# Fitting a minibinder to a staphylococcal zinc ribbon protein

An exposed strand edge needs hydrogen bonds, while the greasy helices beside it need cover from water. This site on a zinc ribbon domain-containing protein from Staphylococcus poses both problems, and our 64-residue binder meets it with one strand and two helices. All structures here are computed, and each effect comes from a prediction model's assessment of the interface, not from measurement.

The target: MSSSPDKNMDARKIERKFLKGLKKHINSIIKELLELYPHPRVFVIGKGSSINKEDSIYGKVFAMTHKCLYKAIEDYDEIVLVDEQFTSLICPRCNHKNKKNRTRNNHFHCQSCGYENPNDNVVASYNIAQRFWENNVTGKK

The starting binder, our first running best: MKSVVDMIRERLGKFALFDKDMSGKSLEEYIEEYPENVFKLLEKHAKESEELRKEYEEKYDKLN

Co-folded model of the target and the binder:
């Protein structure tokens, strides 16, 4: 009953089955997202999001999602890296930056203008896109 | 316990996707569409992804 090696082998089998099943959903999500943008396209990615030093199930999901994404955008897409720092803290409406803009449960509520979004990752995506636009399209920053 | 949807959302929320041509569309019009598209796709897969997470946690917990 106290054999560690047998439980480690069983845990790895359970983990592998989970990741294999999840990979199907991740690939489907990426495929469907790319179908919404059928032209040659530009993929804007945060510089630090490709690095994950965690050796946990959560870190493995991040790494797997990253690998699936890069596999899907090969050949026809341009990849541009941007600095993603503070992108979940900046209001997309008024540009107010404040740590308090992120509230509990990943909600966003701007302390200056009152803009709300129930998902701060949506705010981060907006701000990453704006940084790309400012740095590569307008040339102002 | 972080859900599978949250883990995927955190990764996909750290990028944006543009039409390479960009002609005829303002930055504001484009940016309003992308986050909503990601959200809808995550909702579409949320039930099945969460079932996989629950099965994983149940089996992992039973190892003692």
């Amino acid at each position: 009953m106290s054999s560690s090696p047998d439980k480690n082998m069983d845990a790895r089998k359970i983990e592998r089955k989970f990741l294999k099943g999840l990979k199907k959903h991740i690939n489907s999500i990426i495929k469907e997202l790319l179908e919404l943008y059928p032209h040659p396209r530009v993929f804007v990615i945060g510089k630090g999001s490709s690095i994950n030093k965690e050796d946990s199930i959560y870190g493995k999901v991040f790494a797997m999602t990253h690998k699936c994404l890069y596999k899907a955008i090969e050949d026809y897409d341009e990849i541009v890296l941007v600095d993603e720092q503070f992108t979940s803290l900046i209001c997309p409406r008024c540009n107010h930056k404040n740590k308090k803009n992120r509230t509990r449960n990943n909600h966003f509520h701007c302390q200056s203008c009152g803009y709300e979004n129930p998902n701060d990752n949506v705010v981060a995506s907006y701000n990453i896109a704006q940084r790309f636009w400012e740095n590569n399209v307008t040339g102002k920053k | 316990m972080k859900s599978v949807v949250d883990m995927i959302r955190e990764r996909l929320g750290k990028f944006a996707l543009f039409d390479k041509d960009m002609s005829g569309k303002s930055l504001e019009e484009y940016i309003e569409e992308y986050p909503e598209n990601v959200f809808k796709l995550l909702e579409k897969h949320a039930k099945e992804s969460e079932e996989l997470r629950k099965e994983y946690e149940e089996k992992y917990d039973k190892l003692n």

## R9→K

Would R9→K tighten or loosen the grip on the target? Loosen it, the model predicts. In the binder's first helix, arginine and lysine alike only graze target N119 and N121, so these contacts don't explain the loss.

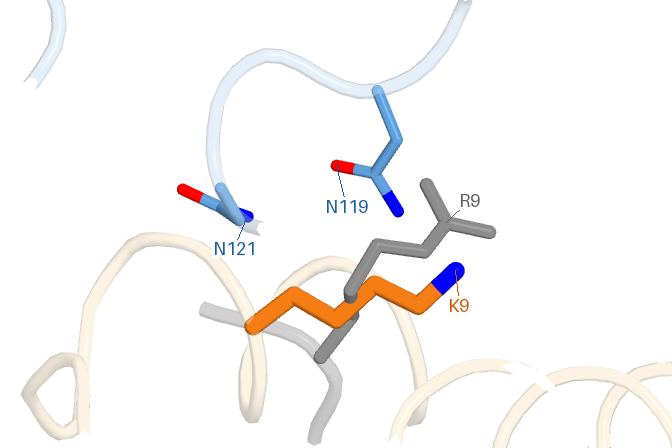
R9→K near target N119 and N121, with the old side chain gray, the new one orange and target residues blue. Only one of the repeated predictions is pictured each time, with dashes for its possible hydrogen bonds; the text counts only contacts that most of the models share.

## F15→T

What does F15→T do to the interaction? It tightens the predicted interaction, making this the running best. On the binder's strand, phenylalanine lies against target L33, F43, I45 and L69. Threonine gives that up and makes a backbone hydrogen bond to target S125, while binder R11 gains bonds to target G46 and E84. The smaller residue may let the neighboring backbone settle better.

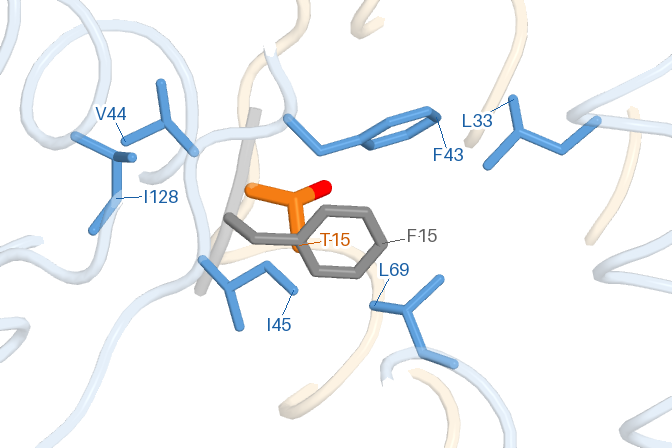
F15→T among target L33, F43, I45 and L69.

## A16→G/L17→R/I31→V

In what direction, if any, would A16→G/L17→R/I31→V move binding? Steeply downward in the prediction, which cannot place the mutant reliably. Beforehand, binder A16 pairs with target V44, binder L17 rests on target Y37, R41 and F43, and binder I31 meets target Y126. Added flexibility and charge may disrupt the strand, though no substitution can be blamed alone.

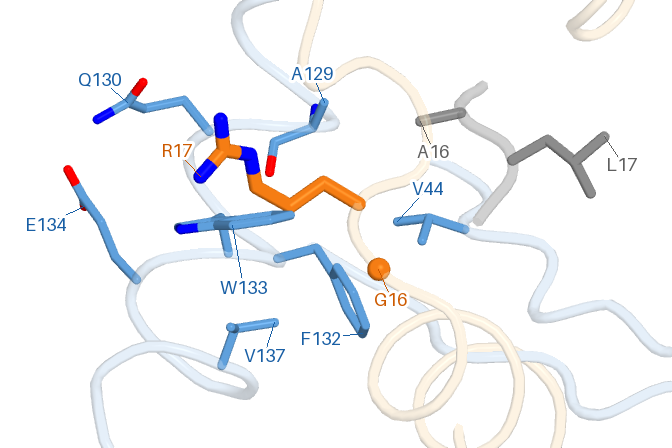
A16→G and L17→R laid onto the earlier design's pose, with target V44, A129, F132 and W133.

## R53→Q

Would R53→Q strengthen or weaken the grip? Strengthen it, by prediction, so Q53 carries forward. Both side chains, on the binder's second helix, merely brush target F18. Binder L52 shifts from target F18 to H25, but the cause of the gain is unclear.

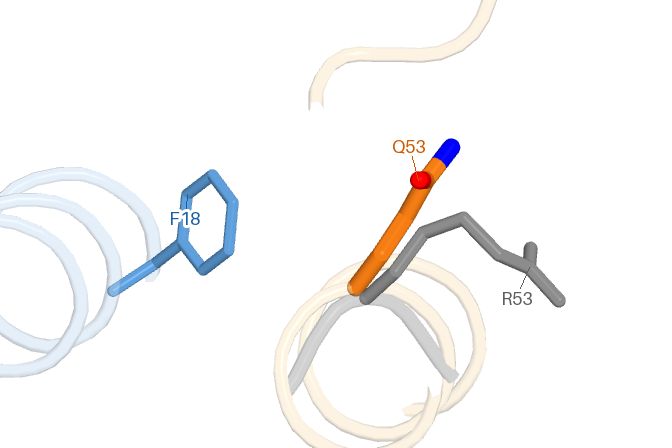
R53→Q beside target F18.

## K20→V/Y34→N/L63→F

What happens to the interaction with K20→V/Y34→N/L63→F? It is predicted to loosen greatly. Binder loop position 20 trades target V42 for R41. On the second helix, position 34 loses target L33 and position 63 loses target A11. Thinner hydrophobic packing is a plausible cause, but the effects cannot be separated.

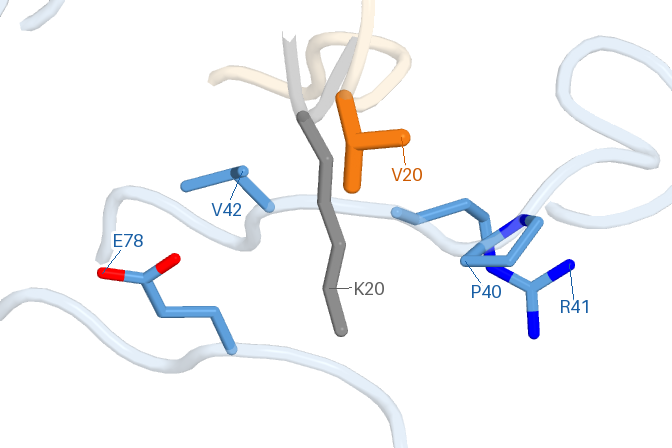
K20→V with target P40, R41, V42 and E78.

## K2→Y/H45→I/Y56→N

Which way, if any, would K2→Y/H45→I/Y56→N move binding? Far downward, the model says, leaving no trustworthy arrangement. In the running best, K2 touches target Y58, H45 meets target H25, I29 and E32, and Y56 covers target I14, E15 and F18. A small, polar asparagine may cover that last patch poorly, though it isn't tested alone.

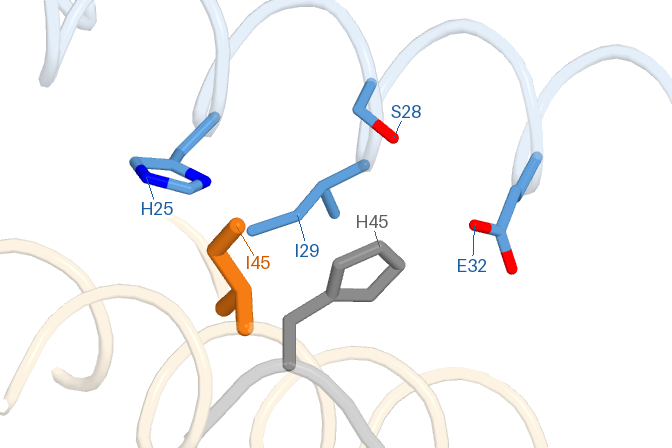
H45→I with target H25, S28, I29 and E32.

## Y34→V

Would Y34→V tighten or loosen the hold? Loosen it, according to the model. Tyrosine spans target L33 and Y37, whereas valine reaches only Y37. Binder K14 also loses its backbone pairing with target G46. Valine is probably too short to fill this spot.

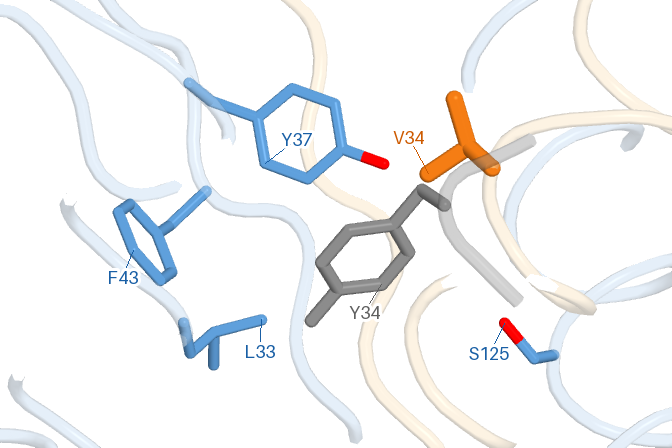
Y34→V near target L33, Y37, F43 and S125.

## P35→I

What does P35→I do to the interaction? Nothing notable; the predicted interaction holds. Isoleucine keeps proline's contacts from the second helix to target V122 and S125 and adds N121, but the running best stays as it is.

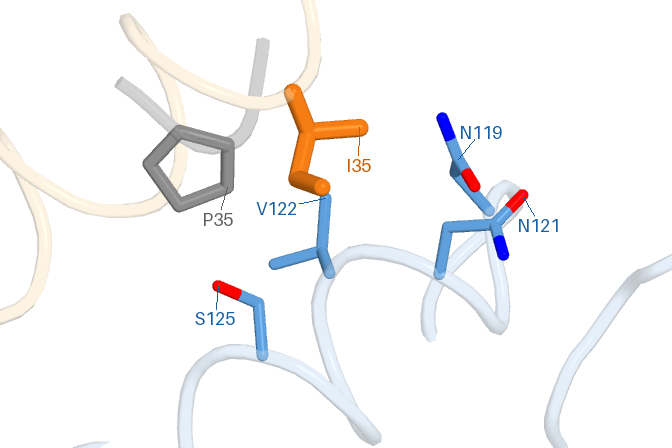
P35→I facing target N121, V122 and S125.

## D19→P

In what direction, if any, would D19→P shift binding? None; computed binding stays put. At the end of the binder's strand, both residues only skim target P40 and V42, with proline also near R41, so little seems to be at stake.

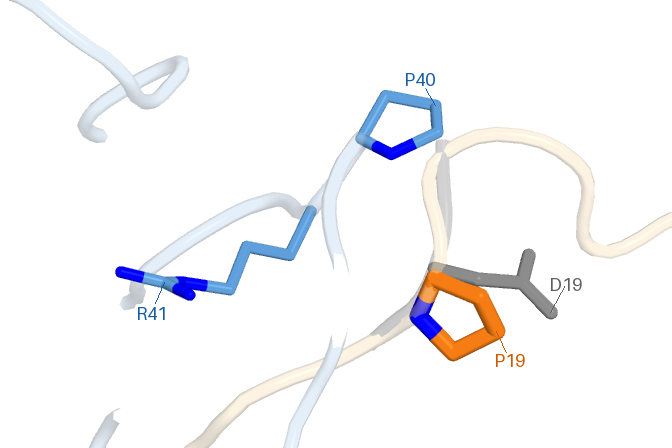
D19→P beside target P40 and R41.

## R9→A

Would R9→A tighten or loosen the grip? Neither, the prediction suggests. Arginine now sits at the fringe of target N106 and N121, and alanine just reaches N121. Since alanine is tolerated, lysine's earlier setback is hard to attribute to a need for arginine.

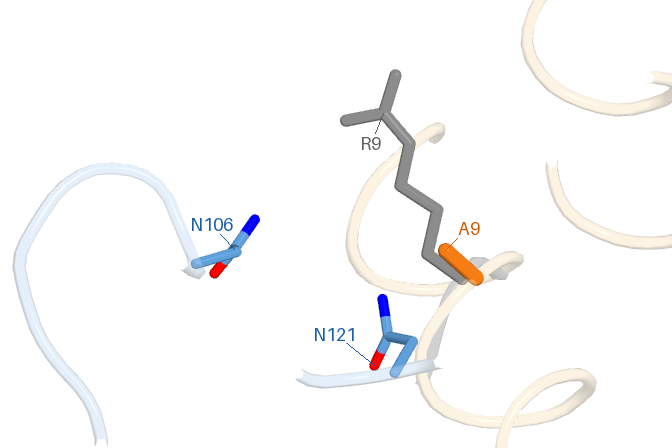
R9→A near target N106 and N121.

## I31→A/P35→I/S49→L

How does I31→A/P35→I/S49→L affect the interaction? It tightens the modelled interaction, and all three second-helix substitutions join the running best.

Binder I31 hardly reaches target A129, while alanine nestles against target S125 and Y126. Binder I35 again adds target N121, and position 49 swaps a hydrogen bond to target H25 for leucine packing on it. Alanine may let the helix sit closer while the larger residues add nonpolar contact. P35→I alone is neutral, so the gain probably needs at least one of its companions.

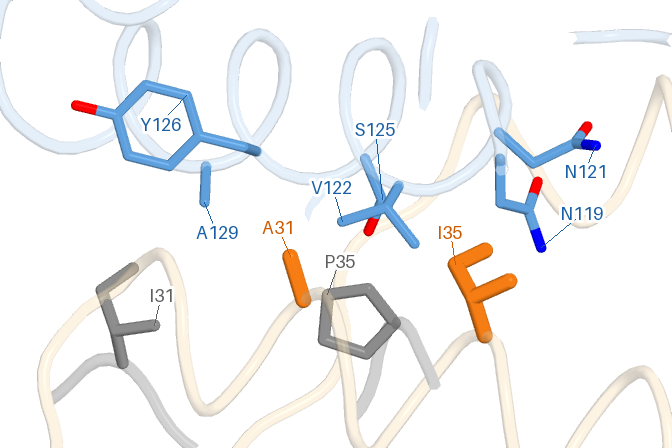
I31→A and P35→I against target N121, V122, S125 and Y126.

## H45→F

Where, if anywhere, would H45→F take binding? Nowhere; it is expected to stay level. Histidine touches target I29 and hydrogen-bonds to E32. Phenylalanine forfeits the bond but lies across target S28, I29 and E32, perhaps an even trade.

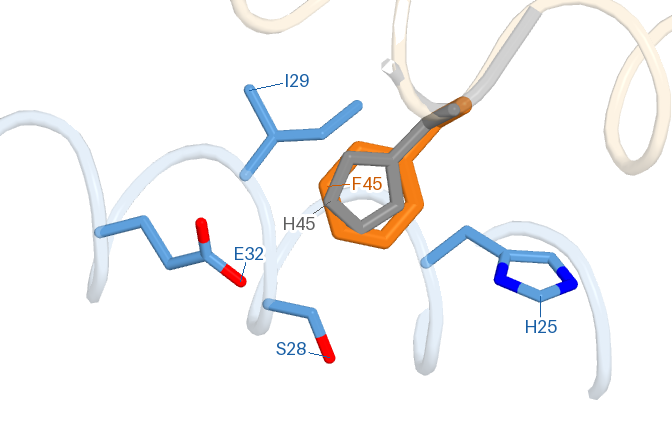
H45→F with target H25, S28, I29 and E32.

## T15→S/E28→D/L52→M

Would T15→S/E28→D/L52→M firm up or relax the grip? Likely neither, says the model. Binder S15 keeps the backbone bond to target S125, binder D28 adds a salt bridge to target R93, and binder M52 extends leucine's patch to target H25. These conservative substitutions add contacts without a clear benefit and are not kept.

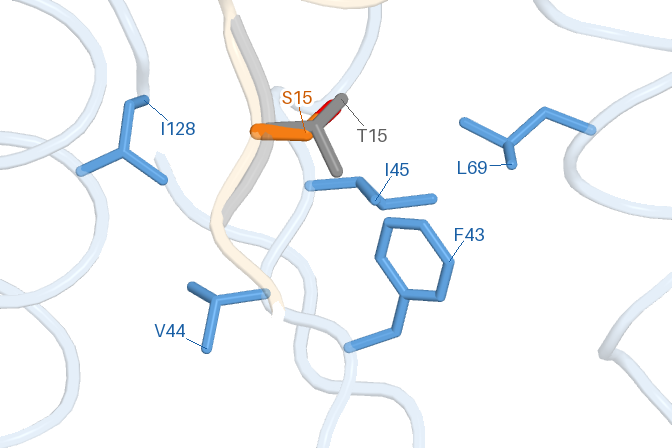
T15→S near target F43, V44, I45 and L69.

## R11→E/L27→V/N37→H

What does R11→E/L27→V/N37→H do to the interaction? It loosens it in the prediction. In the first helix, glutamate still leans on target T65 and H66 but lacks arginine's hydrogen bonds to H66 and the G46 backbone. Binder position 27 trades target Q130 for W133, and position 37 loses its hydrogen bond to target Y37. The missing bonds may share the blame.

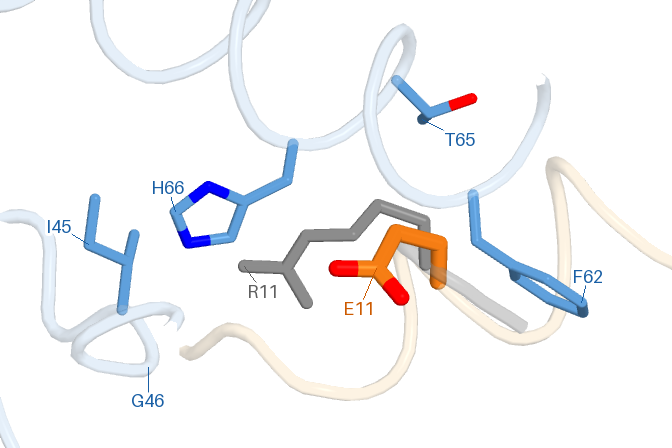
R11→E among target G46, F62, T65 and H66.

## A16→E/L27→F/Y34→I

In what direction, if any, would A16→E/L27→F/Y34→I move binding? Downward, as computed. Binder E16 keeps the pairing with target V44 and adds a hydrogen bond to S125, but burying a charge there could be costly. Binder position 27 exchanges target Y126 for W133, and position 34 leaves target L33 for Y37. Any of these could contribute.

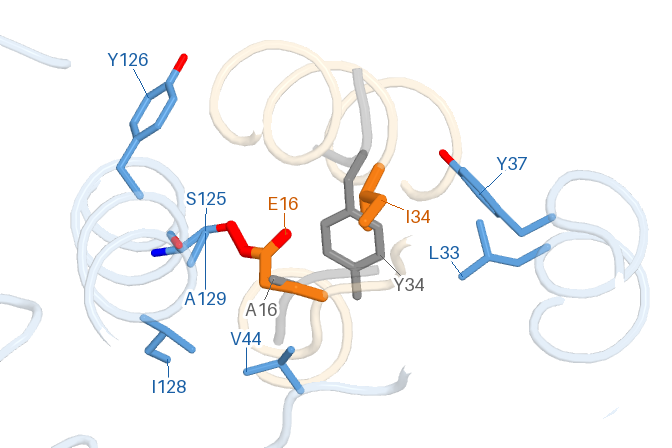
A16→E and Y34→I with target L33, Y37, V44, S125 and A129.

## E55→Y

Would E55→Y tighten or loosen the hold? Neither is expected. Late in the binder's second helix, glutamate and tyrosine each make only glancing contact with target K17, which may be why removing the charge matters little.

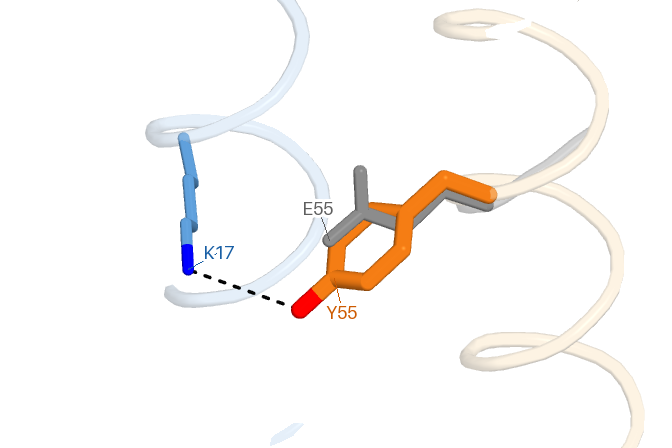
E55→Y beside target K17.

## K20→R

What does K20→R do to the interaction? Little; the modelled interaction holds. Arginine reproduces lysine's backbone bond to target P40, its packing against P40 and V42, and its salt bridge to E78. Either long, positive side chain appears to suit this loop.

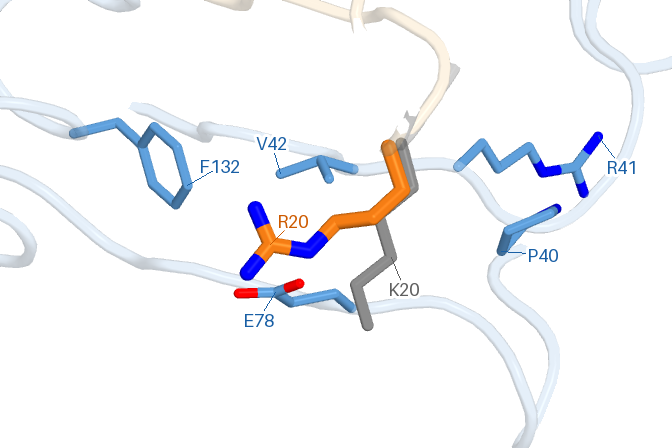
K20→R with target P40, V42 and E78.

## F15→T/I31→A/P35→I/S49→L/R53→Q

The overall best design carries these five substitutions. It is predicted to bind far better than the start, with a confidently modelled interface.

Its sequence: MKSVVDMIRERLGKTALFDKDMSGKSLEEYAEEYIENVFKLLEKHAKELEELQKEYEEKYDKLN

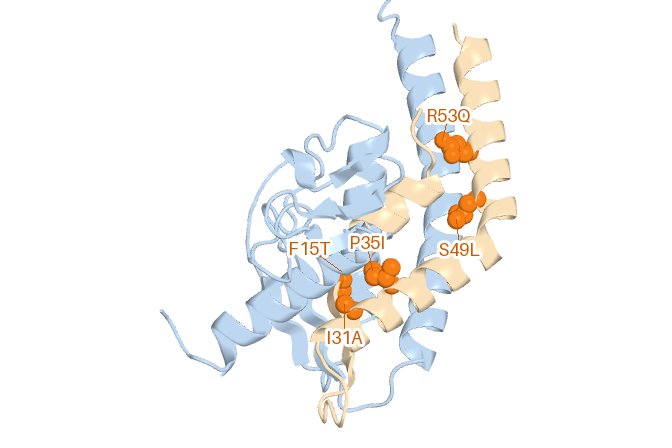
The final complex, with the target pale blue, the binder pale orange and side chains that differ from the start as orange spheres.

## What this target wants

The predictions favor a binder whose backbone, at positions 14, 16, 18 and 20, pairs with target G46, V44, V42 and P40. Along that stretch, they favor a small polar residue at binder position 15, and accept lysine or arginine at 20, opposite target E78. Alanine at 16, leucine at 17 and a hydrogen-bonding arginine at 11 look worth keeping, although that evidence comes only from combined substitutions.

On the binder's second helix, the favored combination is a small A31 with nonpolar I35 and L49. Binder Y34 covers target L33, and binder L52, Y56 and L63 cover the target helix around I14 and F18. Histidine and phenylalanine both serve at binder position 45, and glutamine beats arginine at 53 for no evident reason.

The predictions disfavor lysine at binder position 9 and smaller residues at 34, where every replacement tried loses target L33, though only valine is tested alone. They also warn against the combinations that alter binder A16 and L17 together or remove the ring at Y56, since neither yields a dependable complex.